# Antibody Fv variants against Chryseobacterium Immunity protein 35

The target is Immunity protein 35 from Chryseobacterium.

Target sequence: MNYTQKEILEKAKIILKDLQAKYYNEKNIKGASFEKEKSIHGNENKKLPCWTVLINEPVFNSSIFLYISDEDAEPIYIRSKHKTSEIIKNSDGTYIRK

Starting Fv, numbered sequentially along each chain: VH: EVQLVQSGAEVKKPGASVKVSCKASGYTSDIYSIHWVRQAPGQGLEWIGGIIEGFNYTVYRRKFQGRVTMTADTSTSTVYMELSSLRSEDTAVYYCARSSFDSDVDVWGQGTLVTVSS VL: DVQVTQSPSSLSASVGDRVTITCRSSQSTENDFVKLSISWYLHKPGKAPQLLIYEDSNRASGVPDRFSGSGSGTDFTLTISSLQPEDFATYYCMQHGLSRLTFGQGTKVEIK

All structures and effects on binding described here are computed predictions, not laboratory measurements.

## The CDR3 loops and CDR-L1

Trial 1 makes the light-chain change S99->Y in the starting design, which serves as the template until a variant outranks it. This CDR-L3 serine hydrogen-bonds to target S63 and to the backbone of target N61. The change is predicted to be deleterious. Tyrosine lies against S63 and still hydrogen-bonds to it, but the bond to N61 is lost, probably because the ring carries the hydroxyl too far out. Serine is retained.

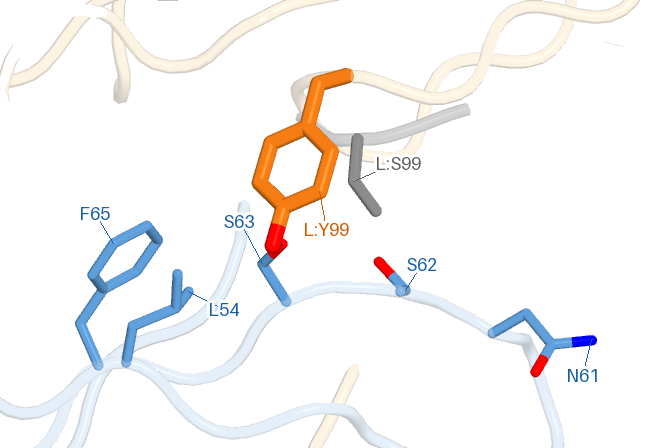
Light-chain S99->Y, with the old side chain in gray, the new one in orange, and target residues including N61, S62 and S63 in blue. Dashes in these pictures mark polar contacts in a single prediction; the discussion ignores those that don't recur across predictions.

In trial 2, heavy-chain F101->W enlarges a CDR-H3 residue that rests against target F65, R79, S80 and K81. Predicted binding is weaker, and the template stands. Tryptophan reaches the same residues and adds a backbone hydrogen bond with K81, so the contacts alone do not explain the result. The larger ring may fit less comfortably.

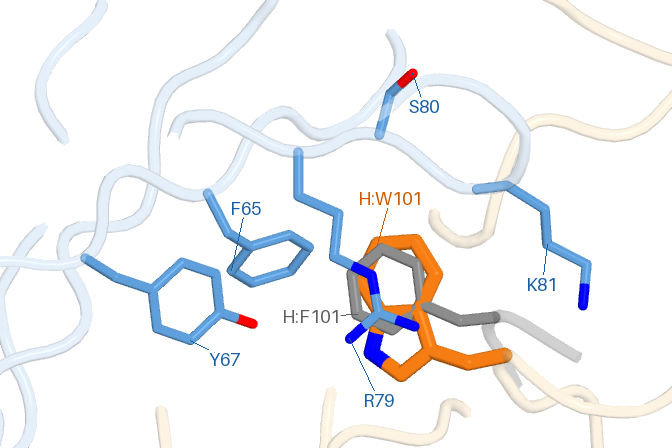
Heavy-chain F101->W beside target F65, Y67, R79, S80 and K81.

Trial 3 introduces light-chain V34->K in CDR-L1, where valine sits against target E57, F60 and I64. The change is predicted to destabilize the complex severely and is discarded. The Fv can no longer be placed reliably, so the lysine's contacts are unknown. Although E57 offers an opposite charge, a long, charged side chain probably suits the nonpolar surface of F60 and I64 poorly.

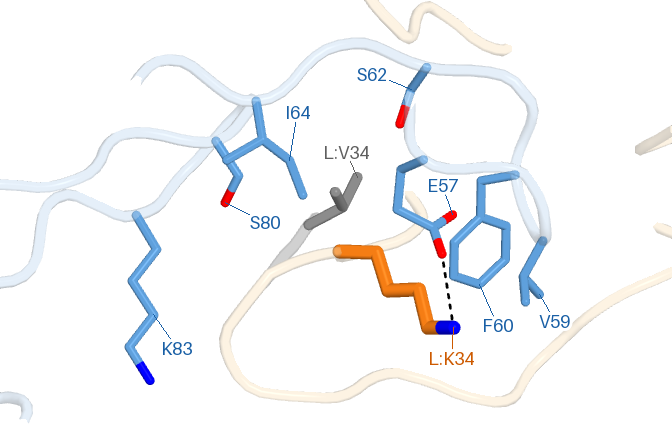
Light-chain V34->K among target residues including E57, F60 and I64.

## CDR-H2 and the loops around target S63 and K81

Trial 4 tests heavy-chain G54->Y in CDR-H2, where glycine only grazes target S33. The change is predicted to be neutral, and glycine stays. Tyrosine makes fuller contact with S33, but heavy-chain I52 loses touch with target L54, and heavy-chain D30 comes near the like charge of target E35. These gains and losses may cancel.

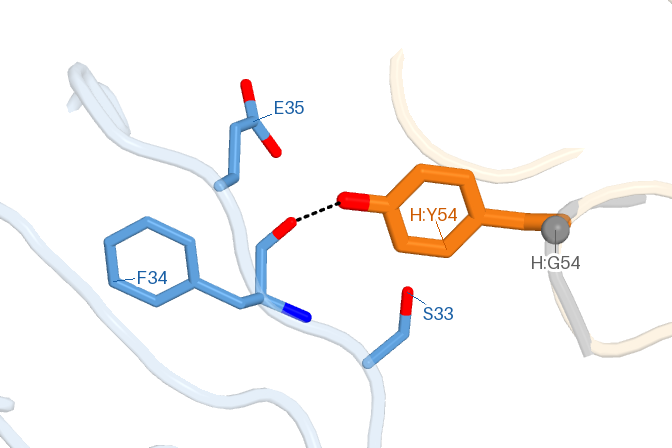
Heavy-chain G54->Y next to target S33, F34 and E35.

In trial 5, heavy-chain S100->T adds a methyl group to a CDR-H3 residue that makes a backbone hydrogen bond with target K81. Predicted binding is about the same, so the template is kept. Threonine preserves the bond, which plausibly depends little on which of these small side chains is present.

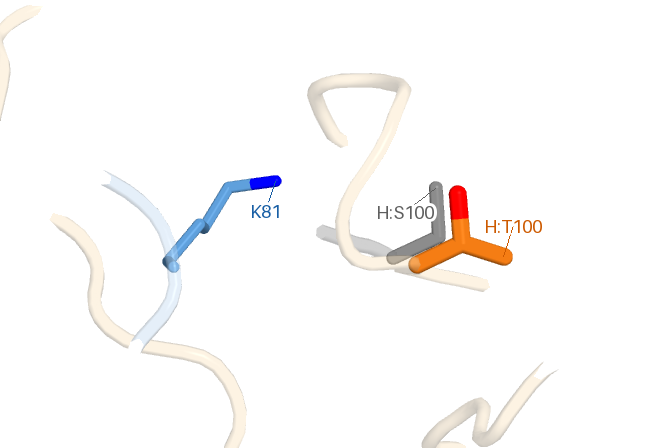
Heavy-chain S100->T with target K81.

Trial 6 combines heavy-chain F101->E with light-chain R100->P. The phenylalanine contacts target F65 and R79 through K81, while the CDR-L3 arginine leans on target N61. Together the changes are expected to reduce affinity sharply, and neither is kept. The modelled complex is too uncertain for contacts to be assigned. Glutamate may be a poor partner for the F65 ring despite the basic residues nearby, and proline may distort CDR-L3, but this trial cannot separate their effects.

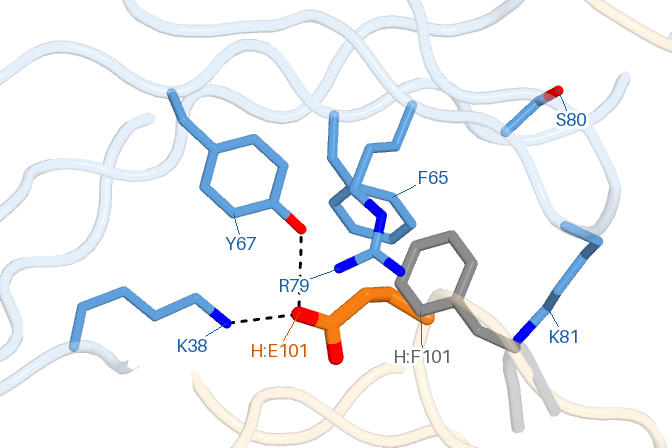
Heavy-chain F101->E with target residues including K38, F65, R79 and K81.

Trial 7 pairs heavy-chain F101->L, at the same site beside target F65, with light-chain N31->Q. The CDR-L1 asparagine hydrogen-bonds to target E57 and touches F60. The pair is predicted to be beneficial, and both changes enter the template. Leucine keeps the contacts with target F65, R79 and S80, gives up K81, and forms a hydrogen bond between its backbone and that of target H82. Glutamine lies against target Y23 instead of E57 and F60, while light-chain T29 gains contact with target V59 and F60. A smaller hydrophobic residue may let CDR-H3 settle better, or the rearranged CDR-L1 contacts may matter more; neither change can be credited alone.

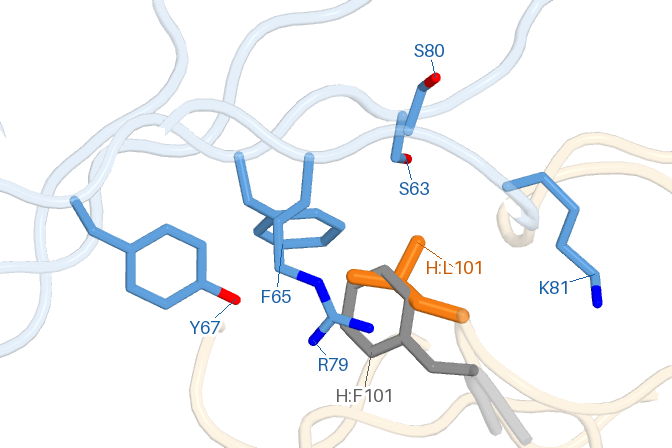
Heavy-chain F101->L with target residues including F65, R79, S80 and K81.

Trial 8 makes light-chain G97->N in CDR-L3, where the glycine backbone hydrogen-bonds to the backbone of target S63. The change is predicted to destabilize the complex and is dropped. Asparagine touches target S62, but the backbone bond disappears, as do the recently gained contacts of light-chain T29 and Q31. New CDR-H3 hydrogen bonds to target K81 and H82 apparently do not compensate. Glycine probably allows a close approach of the main chains that asparagine hinders.

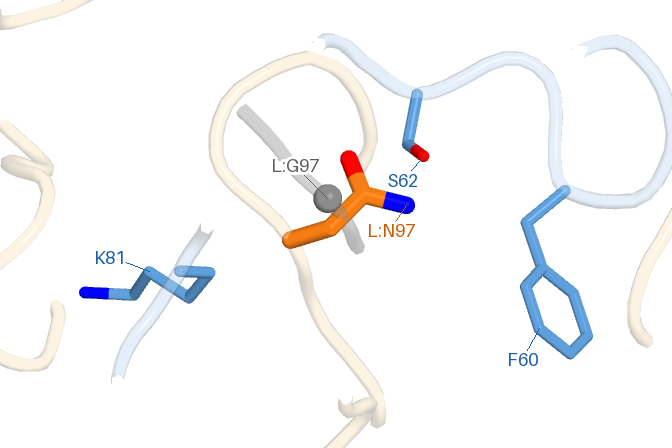
Light-chain G97->N near target F60, S62 and K81.

Trial 9 places heavy-chain G54->K at the CDR-H2 glycine that brushes target S33. Predicted binding is stronger, and lysine joins the template. It lies along target S33 and E35 and forms a salt bridge with the latter. Tyrosine also reaches S33 without a predicted benefit, albeit in an earlier template, so pairing with the acidic E35 is the likelier source of the gain.

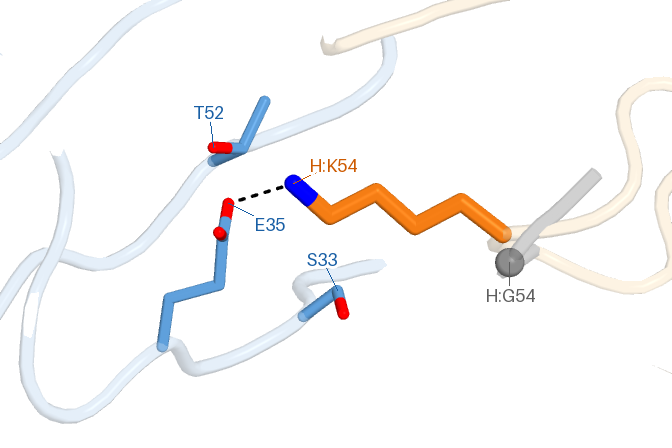
Heavy-chain G54->K beside target S33, E35 and T52.

## The light chain at target F60, N61 and K81

In trial 10, light-chain R100->G removes the CDR-L3 side chain that rests on target N61. The change is predicted to be strongly deleterious, and arginine stays. Glycine makes only a glancing contact with target P58, and the Fv shifts on the target. Some new contacts form, but light-chain V2 leaves target F60 and heavy-chain D104 loses a salt bridge with target K81. The lost packing, perhaps with added loop flexibility, seems to unsettle both chains.

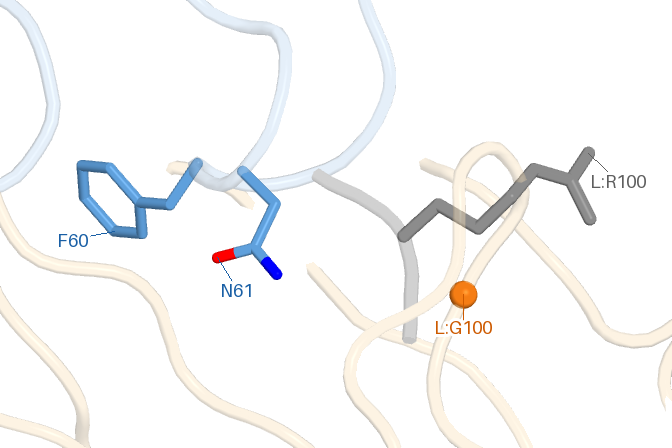
Light-chain R100->G with target F60 and N61.

Trial 11 tests light-chain H96->D in CDR-L3, where histidine lies against target K81. This change is expected to enhance affinity and is carried into the template. Aspartate maintains the contact and adds a salt bridge to K81. A carboxylate probably complements the lysine's positive charge better than a mostly uncharged histidine does.

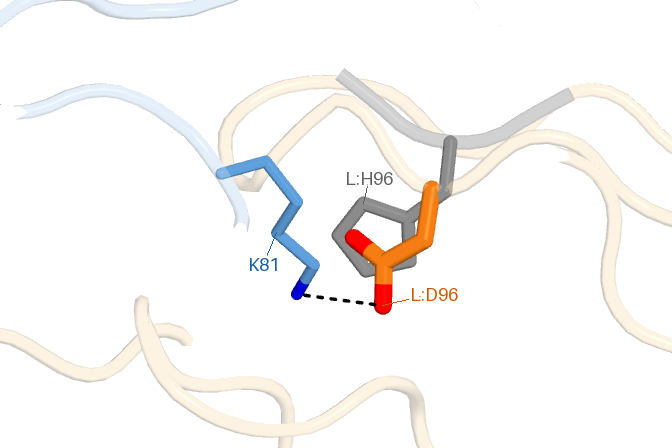
Light-chain H96->D with target K81.

Trial 12 makes light-chain L36->F at a CDR-L1 leucine that touches target F60. The predicted stability of the complex is essentially unchanged, and leucine remains. Phenylalanine meets the same ring, suggesting that either hydrophobic side chain serves and that aromatic character adds little here.

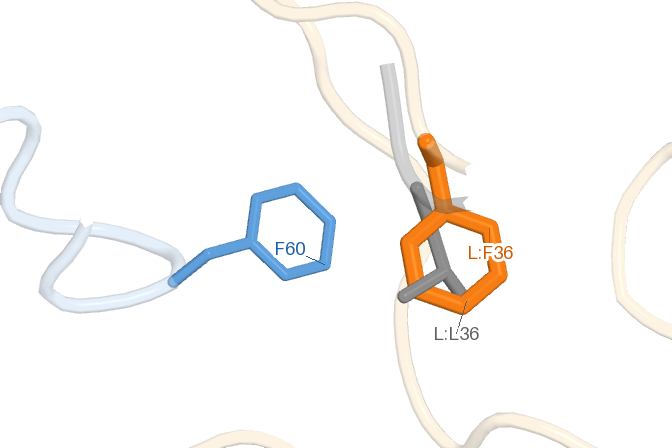
Light-chain L36->F beside target F60.

In trial 13, light-chain E30->Q removes the charge from a CDR-L1 residue that has no persistent target contact in the template. The change is predicted to be neutral and is not adopted. Glutamine reaches target Y23 and V59, and light-chain V2 and Q27 also come against V59. These added contacts may be too peripheral to contribute much.

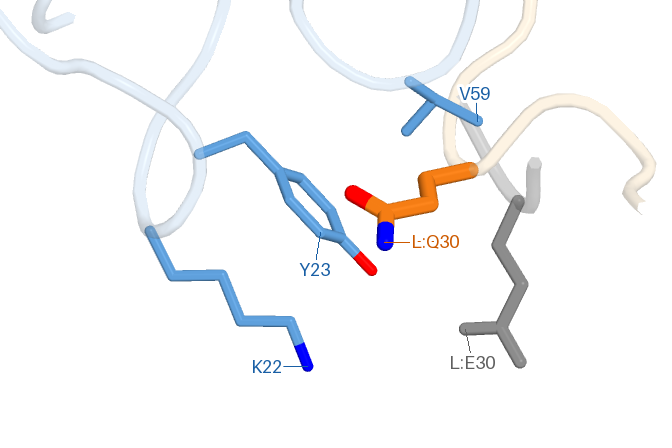
Light-chain E30->Q near target K22, Y23 and V59.

## CDR3 side chains at target N61 and F65

Trial 14 introduces light-chain R100->I at the arginine lying against target N61. Expected affinity stays about level, and the template keeps arginine. Isoleucine preserves the N61 contact. Elsewhere, light-chain S99 gains a hydrogen bond to the backbone of target S63, and heavy-chain D30 loses its salt bridge with target R79. Set beside the glycine variant, this suggests that the position needs side-chain bulk more than positive charge.

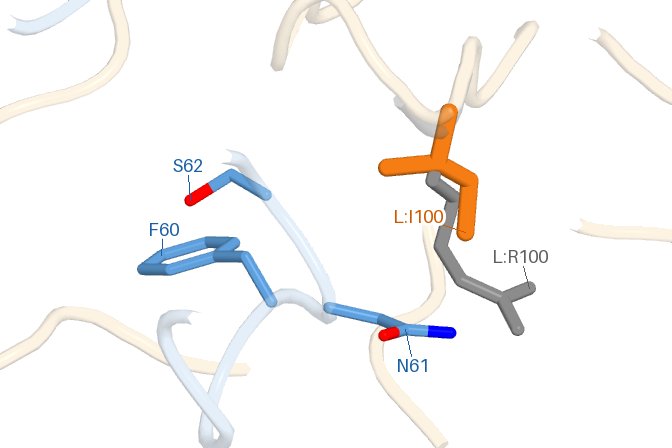
Light-chain R100->I with target F60, N61 and S62.

Trial 15 makes heavy-chain L101->I, where leucine contacts target F65, R79 and S80 and shares a backbone hydrogen bond with H82. Predicted binding is comparable, so leucine is retained. Isoleucine reproduces all these interactions, implying that the site tolerates either branching pattern in a hydrophobic residue of this size.

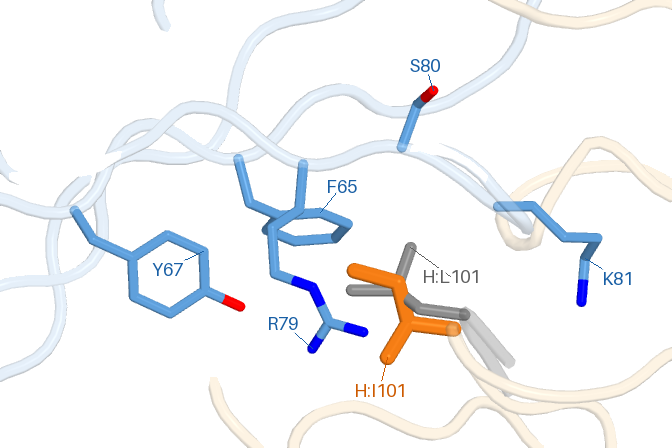
Heavy-chain L101->I beside target F65, Y67, R79, S80 and K81.

## The whole interface

The best design of the series is the template established in trial 11. It carries heavy-chain G54->K and F101->L with light-chain N31->Q and H96->D. Its predicted binding is much stronger than that of the starting design, and its interface is modelled with confidence.

Final Fv: VH: EVQLVQSGAEVKKPGASVKVSCKASGYTSDIYSIHWVRQAPGQGLEWIGGIIEKFNYTVYRRKFQGRVTMTADTSTSTVYMELSSLRSEDTAVYYCARSSLDSDVDVWGQGTLVTVSS VL: DVQVTQSPSSLSASVGDRVTITCRSSQSTEQDFVKLSISWYLHKPGKAPQLLIYEDSNRASGVPDRFSGSGSGTDFTLTISSLQPEDFATYYCMQDGLSRLTFGQGTKVEIK

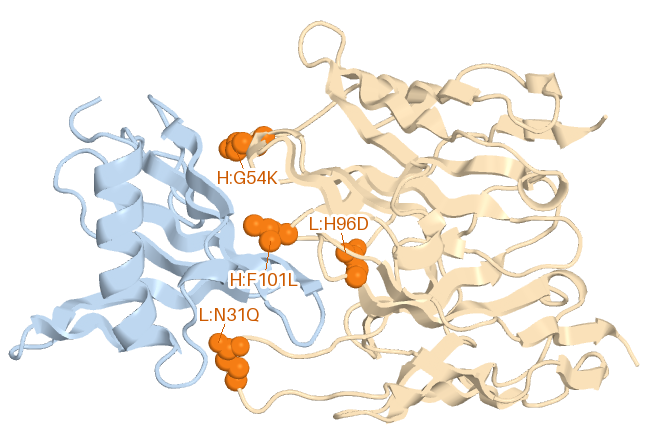
The whole final complex, with the target in pale blue, the Fv in pale orange, and side chains that differ from the start as orange spheres.

The predictions favor a binder that meets the target's charges with opposite ones: lysine at heavy-chain 54 for target E35, and aspartate at light-chain 96 for target K81. In the final model, heavy-chain D30, D102 and D104 and light-chain D32 extend this pattern across target K38, R79, K81 and R97, although no trial varies them.

The nonpolar surfaces around target F60 and F65 favor hydrophobic partners. At F60, these are valine at light-chain 34 and leucine or phenylalanine at light-chain 36. At F65, heavy-chain 101 takes leucine or isoleucine, with the caveat that leucine's advantage over phenylalanine is seen only together with glutamine at light-chain 31. Heavy-chain I31 and F55 and light-chain L98 also cover F65. Along target N61 to S63, the predictions favor glycine at light-chain 97, the short hydrogen-bonding serine at 99, and a substantial side chain such as arginine or isoleucine at 100.

The changes to avoid, on these predictions, are lysine at light-chain 34, asparagine at light-chain 97, large rings in the form of tyrosine at light-chain 99 or tryptophan at heavy-chain 101, and loss of the side chain at light-chain 100. Glutamate at heavy-chain 101 combined with proline at light-chain 100 is also strongly disfavored.